Biochemist: The target is a DUF4406 domain-containing protein from Eubacteriales.

Target sequence: MKLVYICSRYRADATHTVEEAVDSALYACSVAISKGYAPIAPHLYLPRCLDDNEPAERAAGTAAGLAFLAVCDEVWQWGKTITEGMAAELARAKELGIPIKVYNTLGIPYEQWNSVKLANDPAYIAECRKAGREL

Starting nanobody, numbered sequentially along the chain: QVQLQESGGGLVQAGGSLRLSCAASGNISGILYMGWYRQAPGKEREFVAGIAGRFLYYADSVKGRFTISRDNAKNTVYLQMNSLKPEDTAVYYCAAWDVIDEDYYWGQGTQVTVSS

Co-folded model of the target and the binder:
Amino acid sequence: MKLVYICSRYRADATHTVEEAVDSALYACSVAISKGYAPIAPHLYLPRCLDDNEPAERAAGTAAGLAFLAVCDEVWQWGKTITEGMAAELARAKELGIPIKVYNTLGIPYEQWNSVKLANDPAYIAECRKAGREL
Amino acid sequence: QVQLQESGGGLVQAGGSLRLSCAASGNISGILYMGWYRQAPGKEREFVAGIAGRFLYYADSVKGRFTISRDNAKNTVYLQMNSLKPEDTAVYYCAAWDVIDEDYYWGQGTQVTVSS
């Protein structure tokens, strides 16, 4: 069974809550299972056992996440918008030569976004409104 | 390979309620996302509400008035529409994304008409 690292947002901002980020990551894990992958999403549990406000604990959580990423067969970028935390993970995947696949938060592959006429990704719609862009 | 059938549309007075249903059949093992979309005359089809596992999302225009839910045993998604306004008048479409086939499926739509 292939391992996949779920690279998705966690931190709240003006348009997203932590709960929304967690639910989206859980959905990504469900998609992975349906496709025959074993999903790894450390941001679903590491923040529950580490104090993200303590610099040493935040650094340890980041290092643990990257260690998990290093043993995965693929990385899935879940969502078009890349947060600072996601950028570090994607950069590490590139360094290690681990394939990256890009999906929106509904599980639609990036290559198919251009053929879809509807702006129907709720997370993408929220990102467009935050940036002042038209859909 | 997947068929979606909407029901529950109709004519209702402003302030009233309707409940739409969308039943999925066929090879539905890859259907993890289901959502509601609507198209008013002369306008583009727009997103209304979606459900993906525990992830629920609503268009701003319907937040607080519409509720999406799913009955996995019946492979059916529902849209409870409360406090209806004439602006909600549209054909409502059910859609699904199949993560295995990597394709959309659409229902034929159900008409909702809200009179003043």

Structural biologist: All structures and outcomes here are computed predictions about the interface, not measurements.

Biochemist: The first round is Y57W, in CDR2, where the tyrosine rests on the target's P122. What would you anticipate for binding?

Structural biologist: A predicted decline. The tryptophan meets the target's L106 instead, and the binder shifts, probably to accommodate the larger ring. The starting design remains the template, the best so far, on which swaps are made.

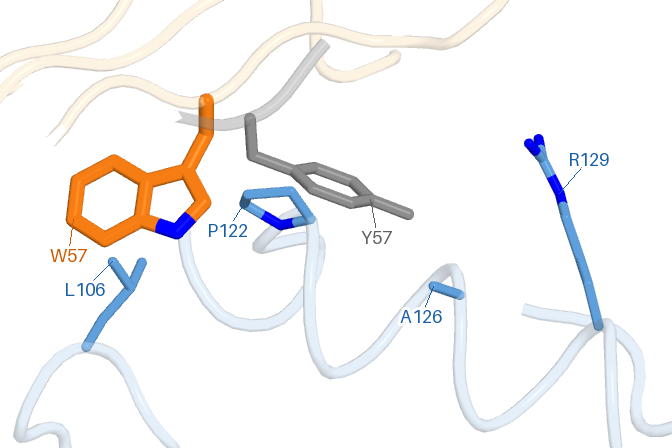
Y57W near target L106 and P122, with the old side chain gray, the new one orange and target residues blue. The close-ups each come from a single predicted structure, whose polar contacts are dashed; the text goes by what most predictions agree on, which may be fewer bonds.

Biochemist: In CDR1, L32 nestles against the target's helical Y27, S30 and V31. Does L32Y raise, lower or preserve binding?

Structural biologist: It lowers predicted binding. The tyrosine keeps only Y27 and the pose moves, suggesting a site too snug for a ring.

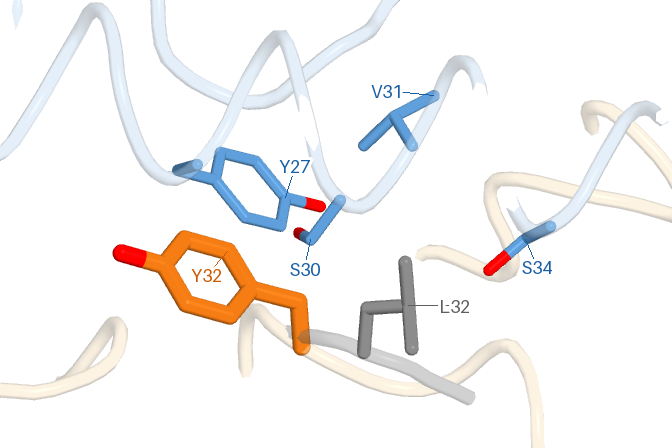
L32Y with target Y27, S30 and V31.

Biochemist: Next is G53S+Y57D+E102S. G53 grazes the target's Y27, and Y57 covers P122. E102, in CDR3, forms a salt bridge with the target's K35, lies against P109 and hydrogen-bonds to Q112. Is binding enhanced?

Structural biologist: No, it is predicted to fall sharply, and the binder has no reliable placement. Losing both a ring and a salt bridge could explain that, but the three swaps can't be separated.

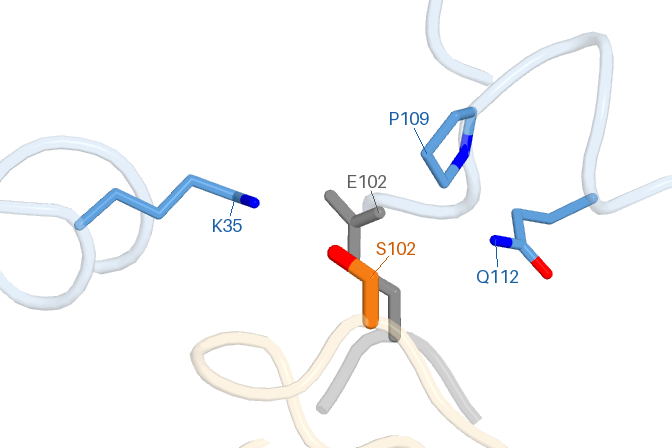
E102S with target K35, P109 and Q112.

Biochemist: What would you expect from E102Q alone, at that same K35 contact?

Structural biologist: A large predicted decline, again without a trustworthy pose. Glutamine keeps glutamate's size and can hydrogen-bond, so the negative charge facing the target's lysine is probably what matters.

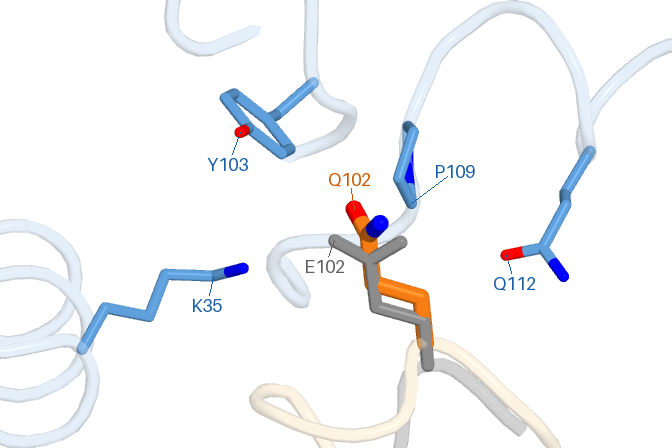
E102Q with target K35, P109 and Q112.

Biochemist: Y33, in CDR1, leans on the target's loop residue L106. Which way does Y33L take binding?

Structural biologist: Down, in the prediction. The leucine reaches the target's L106, I108 and L118, so the contacts don't explain the loss. Touching more residues needn't mean fitting better.

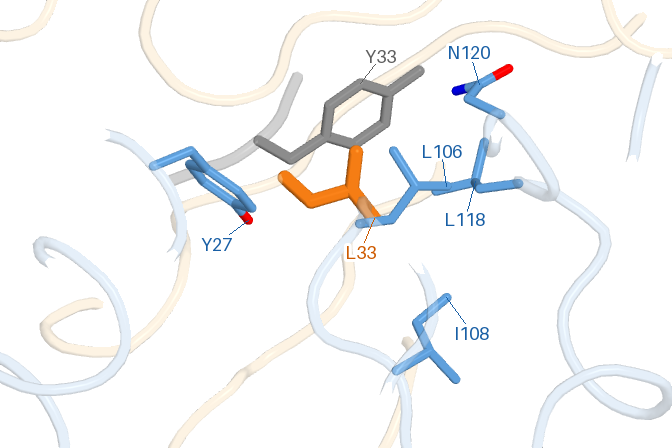
Y33L with target L106, I108 and L118.

Biochemist: Now A52N+Y57E+Y104W. A52, in CDR2, touches the target's Y27, and Y57 its P122. Y104, in CDR3, meets the target's V116 and hydrogen-bonds to N120. Does this enhance binding?

Structural biologist: No, modelled binding is diminished and the pose shifts. N52 stays on the target's Y27, E57 finds no steady partner, and W104 lies against I108. The lost proline packing and N120 bond may both contribute.

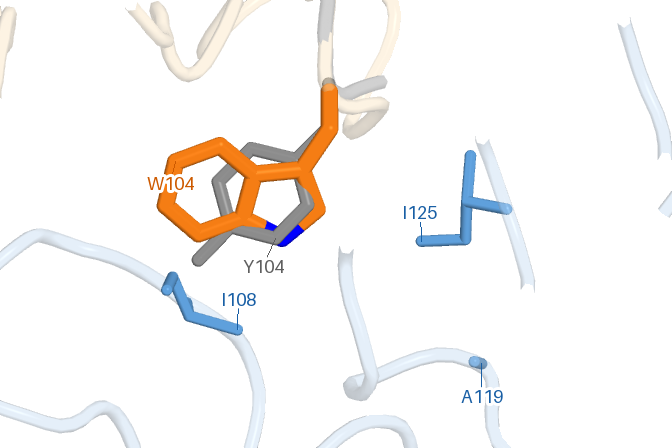
Y104W near target I108, with the old binder laid onto the new pose.

Biochemist: What do you anticipate for Y33M+A52T+Y57V, whose original residues touch the target's L106, Y27 and P122, respectively?

Structural biologist: A steep predicted decline, with no dependable pose. Removing two rings while crowding position 52 may be too much, though no single swap can be blamed.

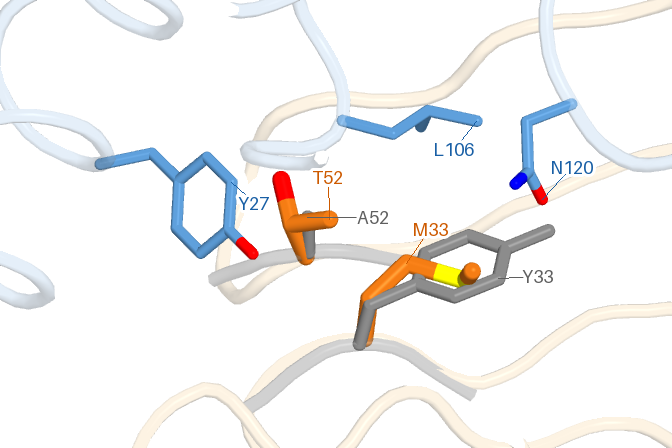
Y33M+A52T with target Y27, L106 and N120.

Biochemist: S29, in CDR1, has no steady contact with the target. Does S29F raise, lower or preserve binding?

Structural biologist: It raises predicted binding and becomes the template. The phenylalanine lies against the target's I33 and S34, and its backbone hydrogen-bonds to S34. The binder's V99 and I100 gain packing on K35 and S34, so both loops may sit better against this helix end.

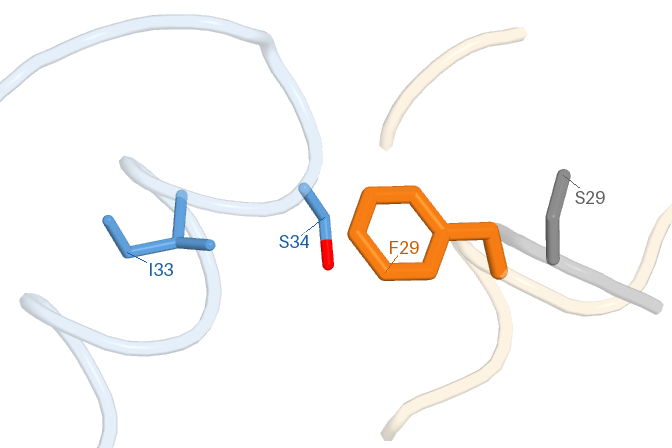
S29F with target I33 and S34.

Biochemist: In this template, CDR2's F55 touches the target's E20, D23 and S24. Is binding enhanced by F55L?

Structural biologist: Yes, the prediction improves, and the swap is carried forward. Leucine keeps D23 and S24, while the binder's E102 gains a backbone hydrogen bond to the target's Q112. A smaller side chain may sit more easily on this polar stretch of helix.

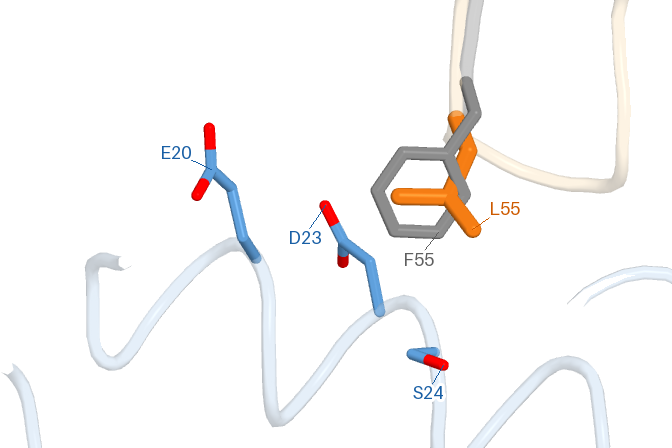
F55L with target E20, D23 and S24.

Biochemist: G53, in CDR2, only brushes the target's Y27. What would G53N do?

Structural biologist: Essentially no predicted change, so the template stands. Asparagine packs against Y27 and hydrogen-bonds to the target's S30, but the binder's Y33 loses its backbone bond to Y27. Gains and losses seem to cancel.

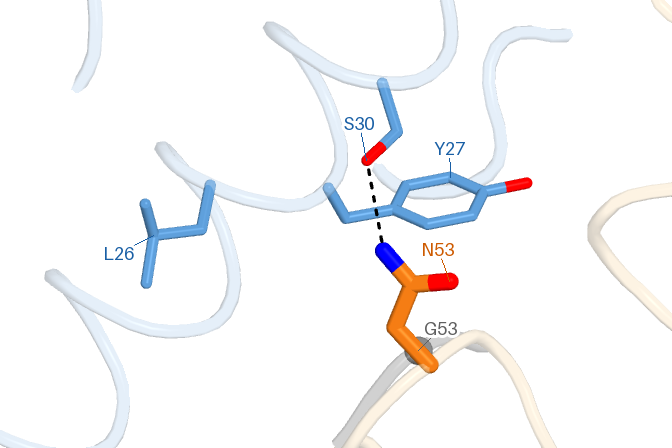
G53N with target Y27 and S30.

Biochemist: A52 also sits against the target's Y27. Which way does A52V move binding?

Structural biologist: It lowers it, in the model. Valine still touches Y27, but the binder's L32 loses the target's S30, and Y33 loses its backbone bond. The extra bulk probably pushes the neighbors away from the helix.

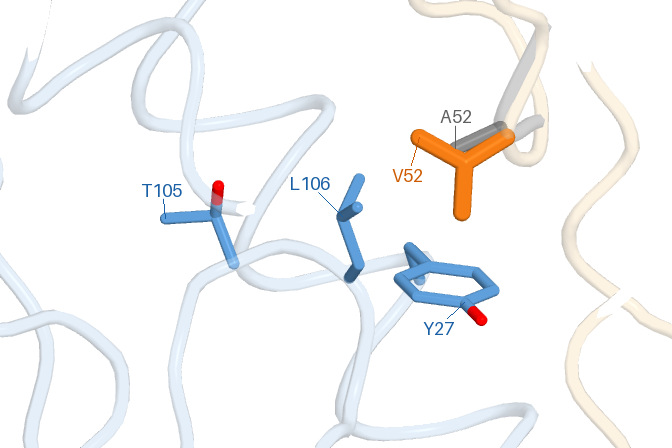
A52V with target Y27, T105 and L106.

Biochemist: Y33 has that backbone bond to the target's Y27 and now spans L106 and P122. Is binding enhanced by Y33E?

Structural biologist: No, it is predicted to be much weaker. The binder shifts, with the glutamate meeting the target's L118 and Y124. The binder's F47 and Y57 leave P122, and D60 loses its salt bridge with R129, though others form. A charge likely suits this nonpolar patch poorly, and since leucine also fell short, the ring seems important.

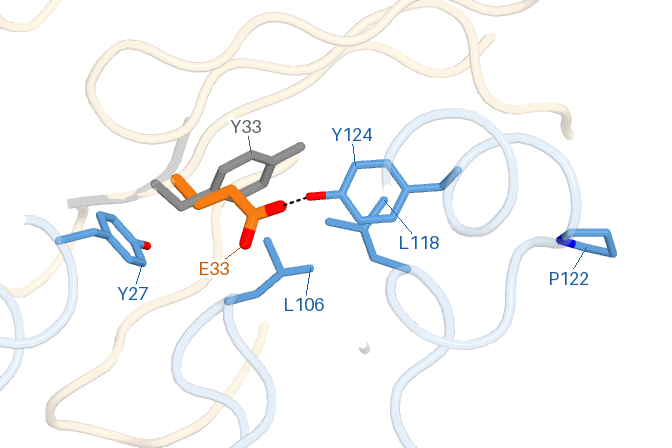
Y33E with target L106, L118, P122 and Y124.

Biochemist: F29 lies against the target's S34, with its backbone bonded there. What would you expect from F29H?

Structural biologist: About the same predicted binding, and the template keeps phenylalanine. Histidine hardly touches S34, so close packing there seems dispensable.

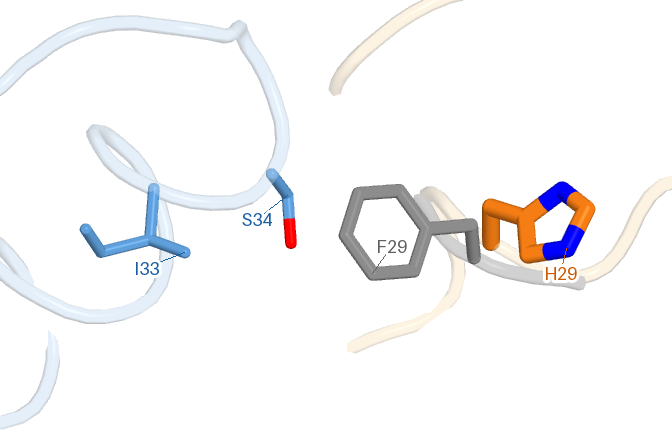
F29H with target I33 and S34.

Biochemist: At the same S34 contact, does F29T raise, lower or preserve binding?

Structural biologist: It preserves it, as computed, and the template stays. Threonine only skims the target's S34, so no ring seems needed. The contacts don't explain why it matches phenylalanine when serine did not.

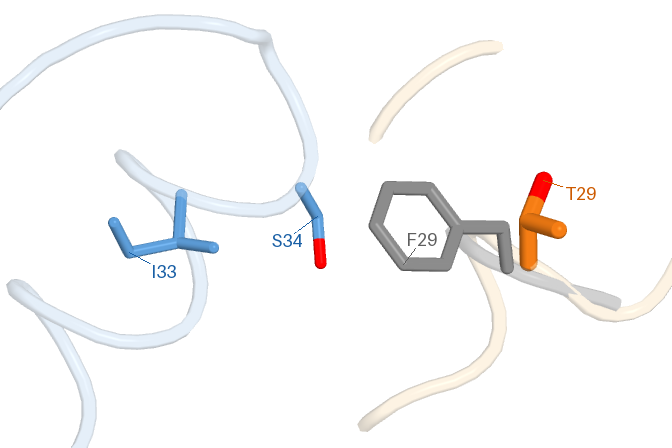
F29T with target I33 and S34.

Biochemist: Back to L32, against the target's Y27, S30 and V31. Does L32I enhance binding?

Structural biologist: No, predicted binding drops sharply. Isoleucine loses S30, and the binder's Y33, D60 and W97 lose contacts with the target's Y27, R129 and G107. It branches closer to the backbone than leucine, which may unseat the wider interface. Taken with the tyrosine result, this suggests a demanding fit.

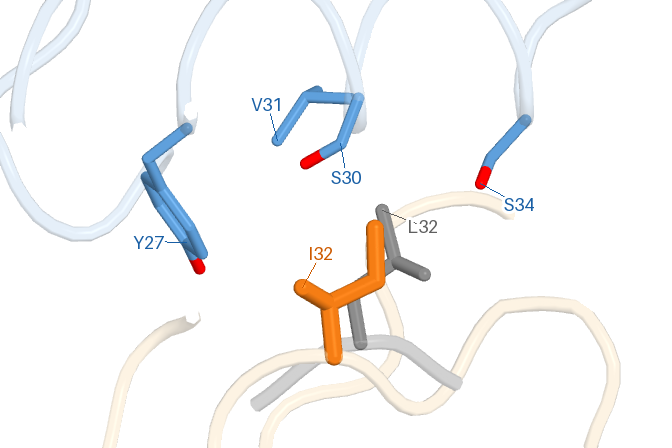
L32I with target Y27, S30 and V31.

Biochemist: Next is F29R+D101E+D103R. F29 contacts the target's S34, while the two CDR3 aspartates have no steady partner. What do you anticipate?

Structural biologist: A predicted improvement, making this the template. R29 hydrogen-bonds to the backbone of the target's S34, while E101 and R103 remain without steady contacts. Arginine may suit the carbonyls exposed at a helix end, or the more positive overall charge may help. No swap can take the credit alone.

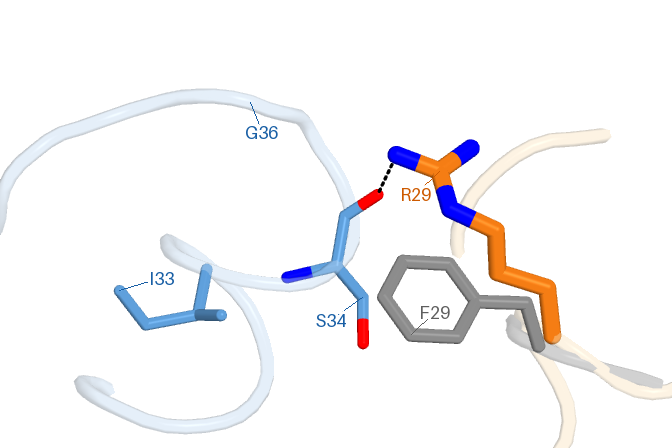
F29R with target I33, S34 and G36.

Biochemist: Y104 now rests on the target's I108 and V116. Does Y104A raise, lower or preserve binding?

Structural biologist: Predicted binding is preserved, and the template is unchanged. Both the alanine and the binder's W97 meet the target's L118, which may make up for the missing ring.

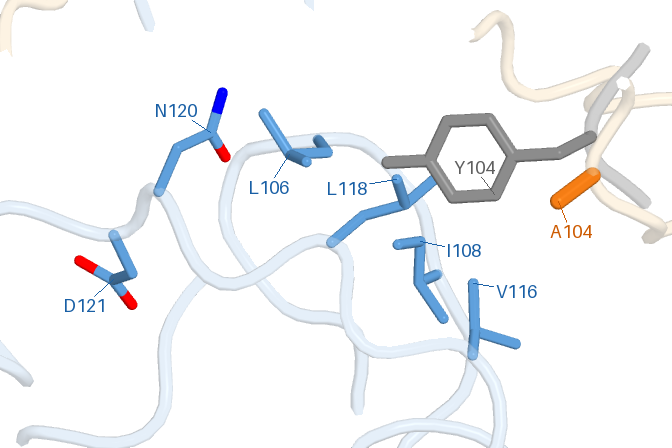
Y104A with target I108, V116 and L118.

Biochemist: Which design is best overall?

Structural biologist: The one carrying S29R+F55L+D101E+D103R. It is predicted to bind far better than the start, with a confidently modelled interface.

Final sequence: QVQLQESGGGLVQAGGSLRLSCAASGNIRGILYMGWYRQAPGKEREFVAGIAGRLLYYADSVKGRFTISRDNAKNTVYLQMNSLKPEDTAVYYCAAWDVIEERYYWGQGTQVTVSS

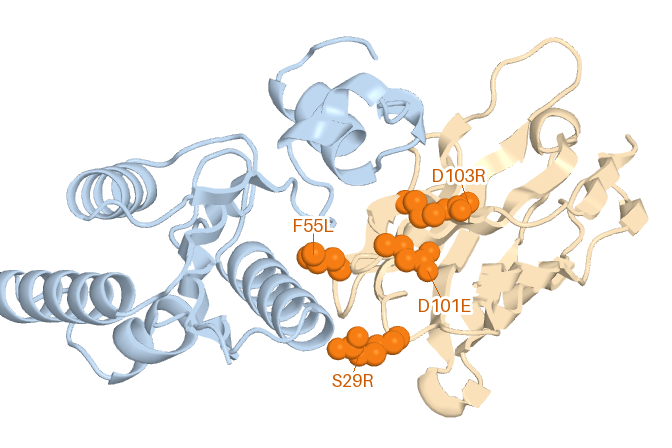
The final complex, with the target pale blue, the binder pale orange and side chains that differ from the start as orange spheres.

Biochemist: So what does this target want from a binder?

Structural biologist: The predictions favor leucine at binder position 32 against the target's Y27, S30 and V31, a small residue at 52, and a negative charge at 102 facing K35. They favor tyrosines at 33 and 57 over the target's L106 and P122, and leucine over phenylalanine at 55. The binder's W97 on the target's G107 to P109, F47 on P122 and D60 opposite R129 also contribute contacts, though none was swapped.

Position 29 accepts phenylalanine, histidine or threonine, with arginine in the best combination, while 53 tolerates asparagine and 104 alanine. The predictions argue against neutralizing E102, putting an acid at 33, enlarging 52 or 57, or reshaping L32, even to its isomer.